Substitutions in a nanobody against a Flavobacterium DUF7793 domain-containing protein

Target sequence: MIMIENDNYKLWIDNGLLFSVFKKPTNMTLEDAKSAIELRHSISNNQRQYWCMDLRNLKDTSDEAKKYIDENGEEFLHACAMIVNSHLMKFMVKGFNRMKNRKIPIEIFSSETDAVNWLNKMKERKD

Starting nanobody sequence: QVQLQESGGGLVQPGGSLRLSCAASGFTFGDYYMSWVRQAPGEGREWVSGITSSGRTTDYADSVKGRFTIARDNVKNTLYLLMDSLKSDDTAVYYCAKSIRIYRDEPIIKYLSWGQGTQVTVSS

A model of the two together, with the target as the first chain:
Amino acid sequence: MIMIENDNYKLWIDNGLLFSVFKKPTNMTLEDAKSAIELRHSISNNQRQYWCMDLRNLKDTSDEAKKYIDENGEEFLHACAMIVNSHLMKFMVKGFNRMKNRKIPIEIFSSETDAVNWLNKMKERKD
Amino acid sequence: QVQLQESGGGLVQPGGSLRLSCAASGFTFGDYYMSWVRQAPGEGREWVSGITSSGRTTDYADSVKGRFTIARDNVKNTLYLLMDSLKSDDTAVYYCAKSIRIYRDEPIIKYLSWGQGTQVTVSS
């Protein structure tokens, strides 16, 4: 198992999927977004990933962070499954994704099980 | 802009001590593994020590174990290297490096940004 972990984030590769989680409630600043993306690129080692992104501890994202993620967040990905915990968060994430042409498939889930199942189906299609 | 500024180098006699500091700005200091790396005249860069983002785990090259101590202050965004029992072989430019430690079968350190370095000279 390949892993990067600090006090706020954990990223790991397991069974050909990339996972990430915010370990505690987070209000994401621009600097936090730069950090998160840099760590993900580092663990990806120039290979495209099927990413299971757990956003359930994400409380807020600044406008500057949203712009940075929009411009820099899709490198080294085949697909992304986002796990969220509220109707408001689901609405905000869907609005964000629809406001820009996405280069990869992105889908939103309430559970890790459904997210992983979807990513495995996406991976099988590419085979 | 990532900024890493080393200080505290100088001339010291064998057996002496120095304390290096590295002031960090332009990134979330507490998210990153931090490293000290040195370069002796005419040689490549040699990893000396590293410390996890929280400060809870420290790592040292065999050549400095028991003599050097790495520490960080995540409130002040500062990395330290306390060097005791200095030898002539420790003479080098010492660099602070923003790093990522990747855990796998053997740990890998990726260096992302470097300071300009501070000279440490140990001479009799």

The site comprised the target's N-terminal strand and loop, Met1 to Tyr9, and a helix face running from Glu31 to Ser42, with Asn45 just beyond. The binder's CDR1 met the loop and helix, CDR2 reached target Asp7, and CDR3 spanned the strand and helix. Residues are numbered sequentially along each chain, not by an antibody scheme. All structures and binding outcomes here are predictions, with no measurements behind them.

Each step was compared with the reference, the best design up to that point, initially the starting nanobody.

1. Once Phe27Asp was made, the binder was predicted to grip the target far more loosely than the reference did. Phe27, in CDR1, had only grazed target Glu31, and the variant could not be placed with confidence. Phenylalanine here often supports the CDR1 fold, so the loop may have lost its shape.

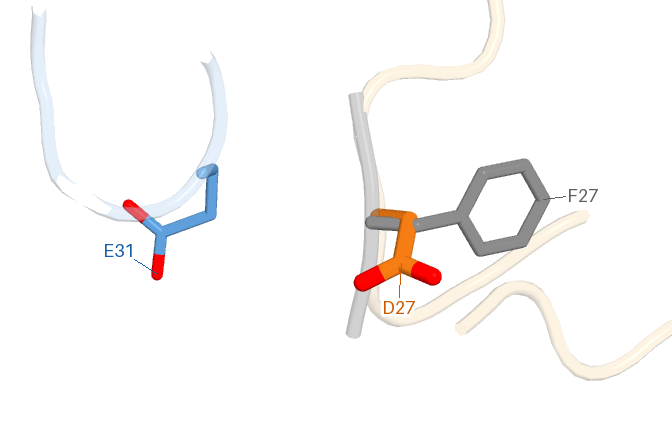
Phe27Asp beside target Glu31, with the old side chain gray, the new one orange and the target residue blue. Throughout, dashed lines are the polar contacts of just the one model drawn; some don't hold up in repeat predictions, and the text doesn't count them.

2. Predicted binding after Arg56Tyr deteriorated sharply. Arg56, in CDR2, had formed a salt bridge with target Asp7, and no reliable binding mode emerged with tyrosine. This step alone could not separate the loss of the bridge from the arrival of a bulky ring.

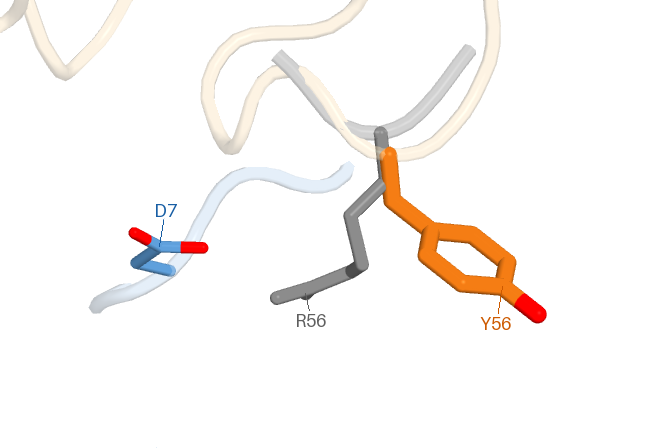
Arg56Tyr with target Asp7.

3. Edited by Tyr32Gln, the binder was expected to bind much less strongly. Its CDR1 Tyr32 had rested against target Ser35 and hydrogen-bonded to both Ser35 and Glu38, whereas the variant's position on the target was uncertain. Glutamine can also form hydrogen bonds, which suggests that the ring's reach and rigid surface mattered.

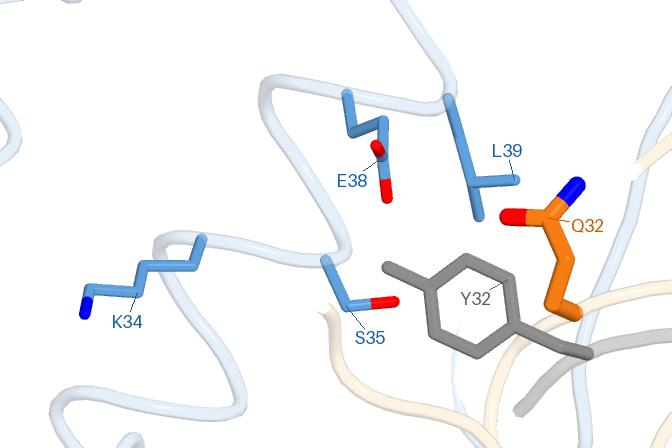
Tyr32Gln with target Lys34, Ser35, Glu38 and Leu39.

4. When Ile100Val was introduced, the modelled complex was tighter. Valine, one carbon smaller, kept this CDR3 position's packing against target Ile4, Leu39 and Ser42, while binder Tyr32 gained contact with target Leu39. The smaller side chain may have let the binder settle closer to this largely nonpolar patch. The substitution was carried forward.

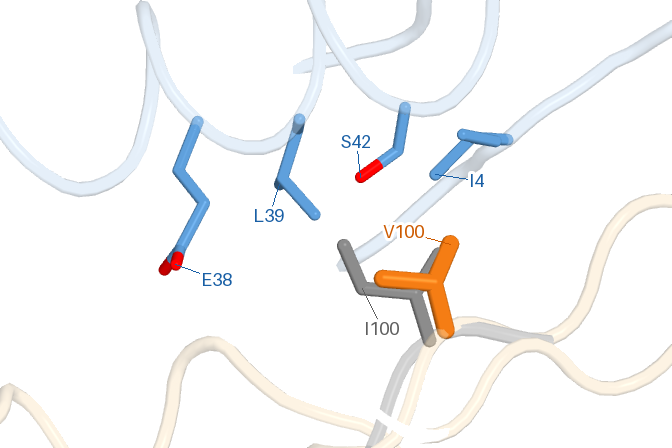
Ile100Val with target Ile4, Glu38, Leu39 and Ser42.

5. What Ser54Lys did to predicted binding was reduce it greatly. Ser54, in CDR2, had lain at the edge of contact with target Asp7. Although lysine offered a complementary charge, no dependable complex was obtained, perhaps because a long cationic side chain fitted this turn poorly.

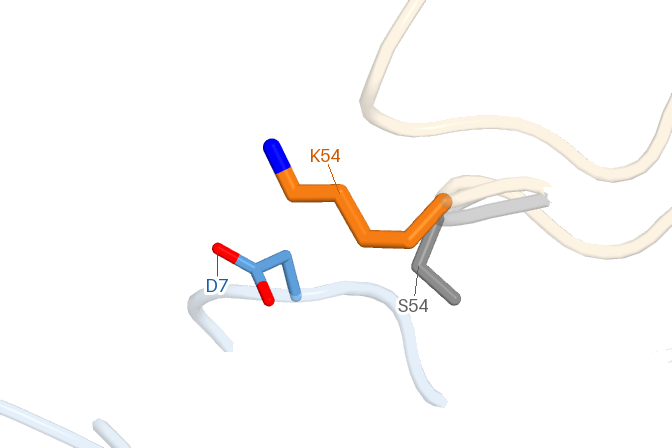
Ser54Lys with target Asp7.

6. Once Asp31Thr was made, the computed grip was looser than that of the reference. In CDR1, Asp31 had hydrogen-bonded to target Asn8 and Ser35, packed against Ser35 and made a backbone hydrogen bond to Asn6. Threonine kept the bonds to Asn6 and Ser35 but lost the rest. Those losses apparently outweighed any relief from removing a negative charge near target Asp32.

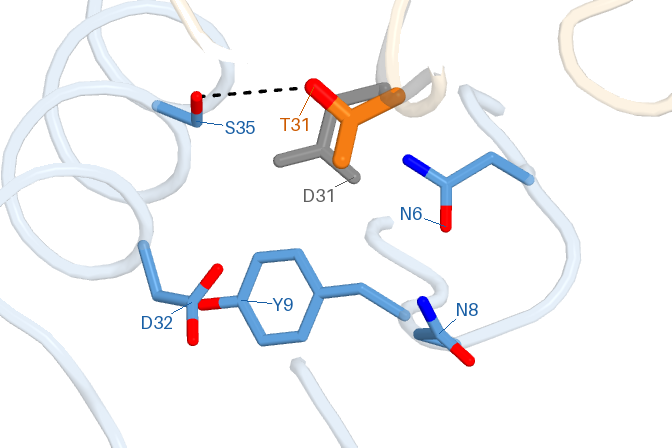
Asp31Thr with target Asn6, Asn8, Tyr9, Asp32 and Ser35.

7. Modelled binding after Lys110Tyr deteriorated greatly. Lys110, in CDR3, had donated a hydrogen bond to the backbone of target Ser42, whereas tyrosine only brushed Ser42 and Asn45. New packing of binder Ile102 against target Ile2 did not compensate. Exposed carbonyls at the C-terminal end of a helix suit a flexible, positive donor, which may explain the preference for lysine.

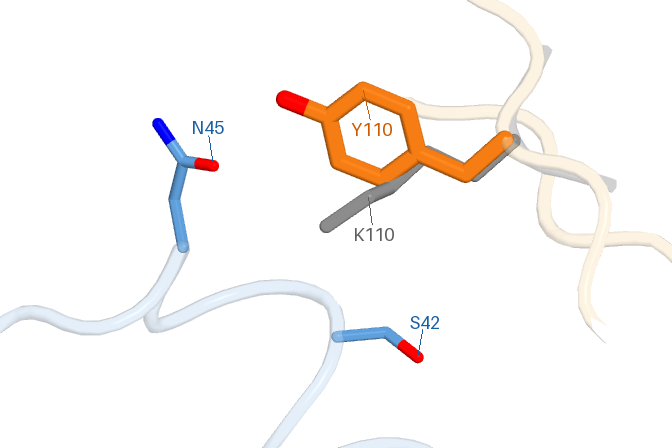
Lys110Tyr with target Ser42 and Asn45.

8. Edited by Arg101Lys, the binder was predicted to bind more strongly. Both residues at this CDR3 position made only marginal contact with target Met3 and Ile4, so the contacts did not explain the gain. Binder Asp31 even lost its hydrogen bond to target Asn8, suggesting that this bond alone had not decided step 6. Lys101 joined Val100 in the reference.

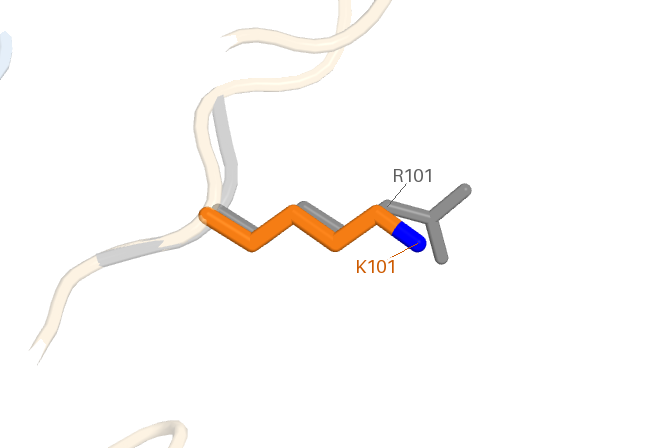
Arg101Lys, with no target residue near enough to be drawn.

9. When Arg104Tyr was introduced, the predicted complex was weaker. Arg104, in CDR3, had scarcely reached target Met1. Tyrosine packed against target Ile2, but binder Lys110 lost a hydrogen bond that it made to target Asn45 in the current reference. The new contact may have shifted the loop at the expense of an existing one.

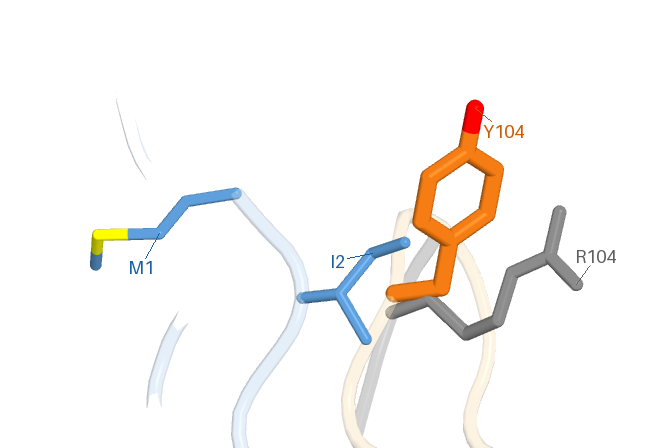
Arg104Tyr with target Met1 and Ile2.

10. Arg56Asp did essentially nothing to computed binding, and the reference was retained. The salt bridge to target Asp7 disappeared, and aspartate found no lasting partner. Elsewhere, binder Asp31 regained its bond to target Asn8, while binder Lys110 lost its bond to target Asn45. Since even charge reversal was tolerated, the penalty in step 2 probably came from the tyrosine itself.

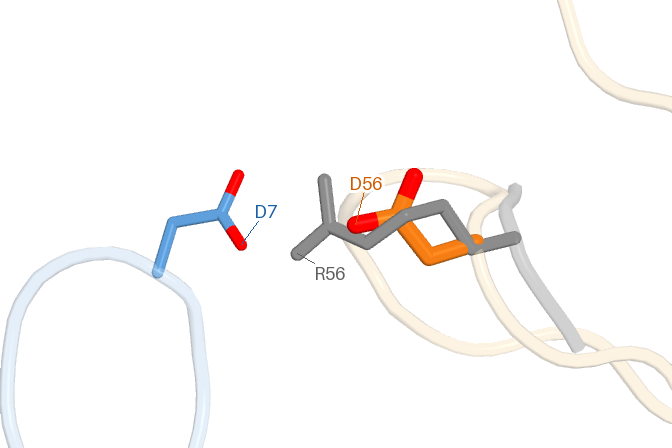
Arg56Asp with target Asp7.

11. Once Tyr103Phe was made, the binder was expected to hold the target more loosely. Either residue at this CDR3 position packed against target Met3 and shared a main-chain hydrogen bond with it. Only the hydroxyl was removed, and the unchanged contacts left its advantage unexplained.

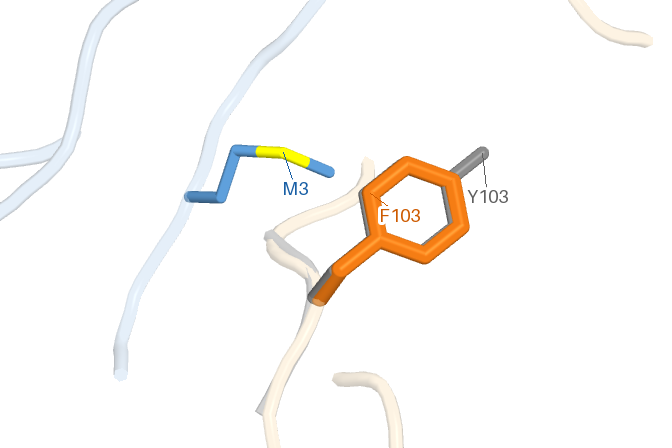
Tyr103Phe with target Met3.

12. Predicted binding after Thr28Ile improved. Thr28, in CDR1, had only skimmed target Glu31, Asp32 and Ser35. Isoleucine packed against the first two, and binder Asp31 recovered its hydrogen bond to target Asn8. Even acidic residues have methylene groups, and the larger nonpolar side chain probably covered these better. Ile28 was carried forward with Val100 and Lys101.

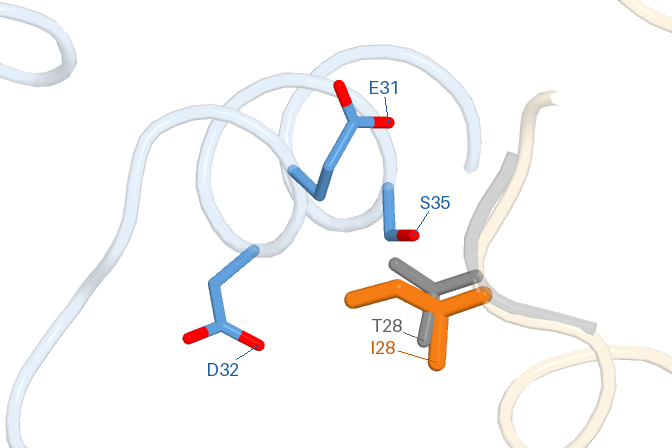
Thr28Ile with target Glu31, Asp32 and Ser35.

13. Edited by Thr52Asp, the binder was predicted to bind about as strongly as the reference. Neither residue at this CDR2 position made persistent contact with the target, so the added charge presumably had little to act on. Thr52 was kept.

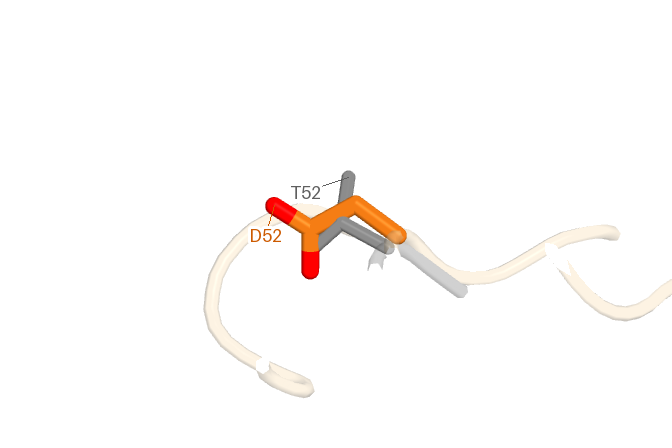
Thr52Asp, with no target residue close enough to appear.

14. When Ser53Asn was introduced, the modelled complex was weaker. Ser53, in CDR2, had lightly touched target Asn6 and Asp7, whereas asparagine packed against Asn6 and hydrogen-bonded to Asp7. These added contacts did not account for the loss, though the cost of crowding or desolvating the amide might.

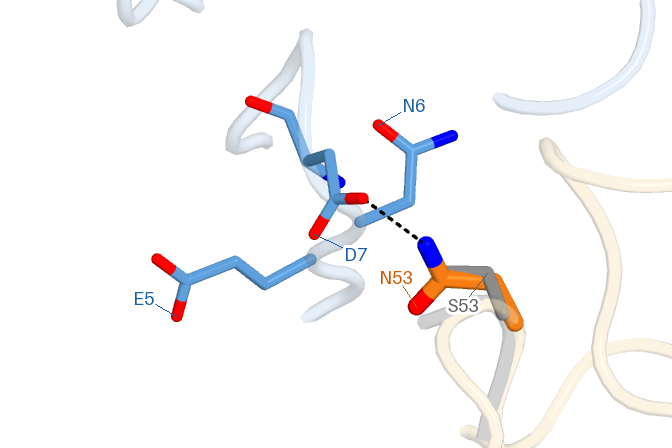
Ser53Asn with target Glu5, Asn6 and Asp7.

15. What Ser54Arg did to predicted binding was reduce it. Arginine lay against target Asp7 and formed a salt bridge with it, where serine had hardly made contact. Together with step 5, this suggested that a long, positive side chain here cost more than pairing with Asp7 could repay.

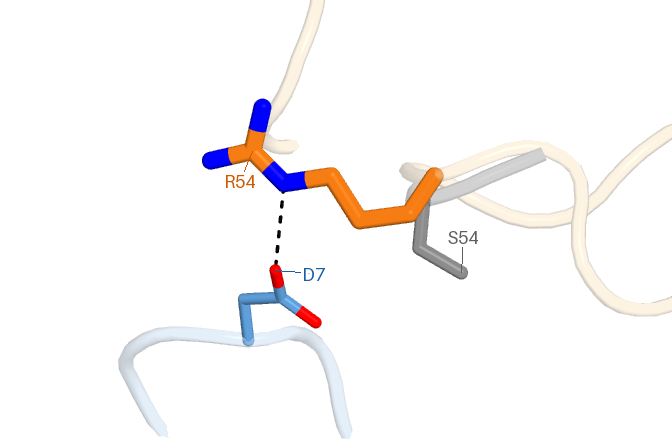
Ser54Arg with target Asp7.

The best design overall was Thr28Ile + Ile100Val + Arg101Lys. It was predicted to bind far more strongly than the start, and its interface was modelled with confidence.

Final nanobody sequence: QVQLQESGGGLVQPGGSLRLSCAASGFIFGDYYMSWVRQAPGEGREWVSGITSSGRTTDYADSVKGRFTIARDNVKNTLYLLMDSLKSDDTAVYYCAKSVKIYRDEPIIKYLSWGQGTQVTVSS

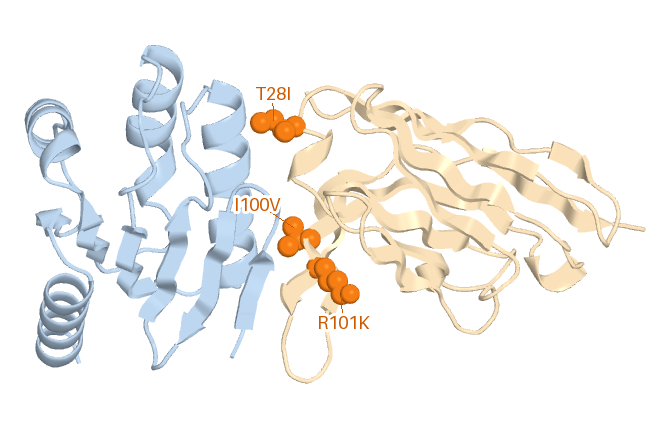
The whole final complex, with the target pale blue, the binder pale orange and the side chains of Thr28Ile + Ile100Val + Arg101Lys as orange spheres.

The predictions favored an interface carried by CDR1 and CDR3. In CDR1, they preferred nonpolar Ile28 against target Glu31 and Asp32, hydrogen-bonding Asp31 among target Asn6, Asn8 and Ser35, and aromatic Tyr32 across target Ser35, Glu38 and Leu39.

In CDR3, they preferred compact, nonpolar Val100 against target Ile4, Leu39 and Ser42, tyrosine at 103 beside target Met3, and the flexible donor Lys110 at target Ser42 and Asn45. Lysine was favored over arginine at 101 for no evident reason. Binder Ile102 also packed against target Ile4, while binder Lys98 and Leu112 engaged target Glu38 by a salt bridge and by packing, respectively, although these three positions were never varied.

The predictions argued against replacing binder Phe27 with aspartate, placing tyrosine at 56, 104 or 110, or exchanging the small serines at 53 and 54 for the larger residues tried. They gave no reason to pursue target Asp7 from CDR2, since new contacts there accompanied weaker predicted binding and the original salt bridge appeared dispensable.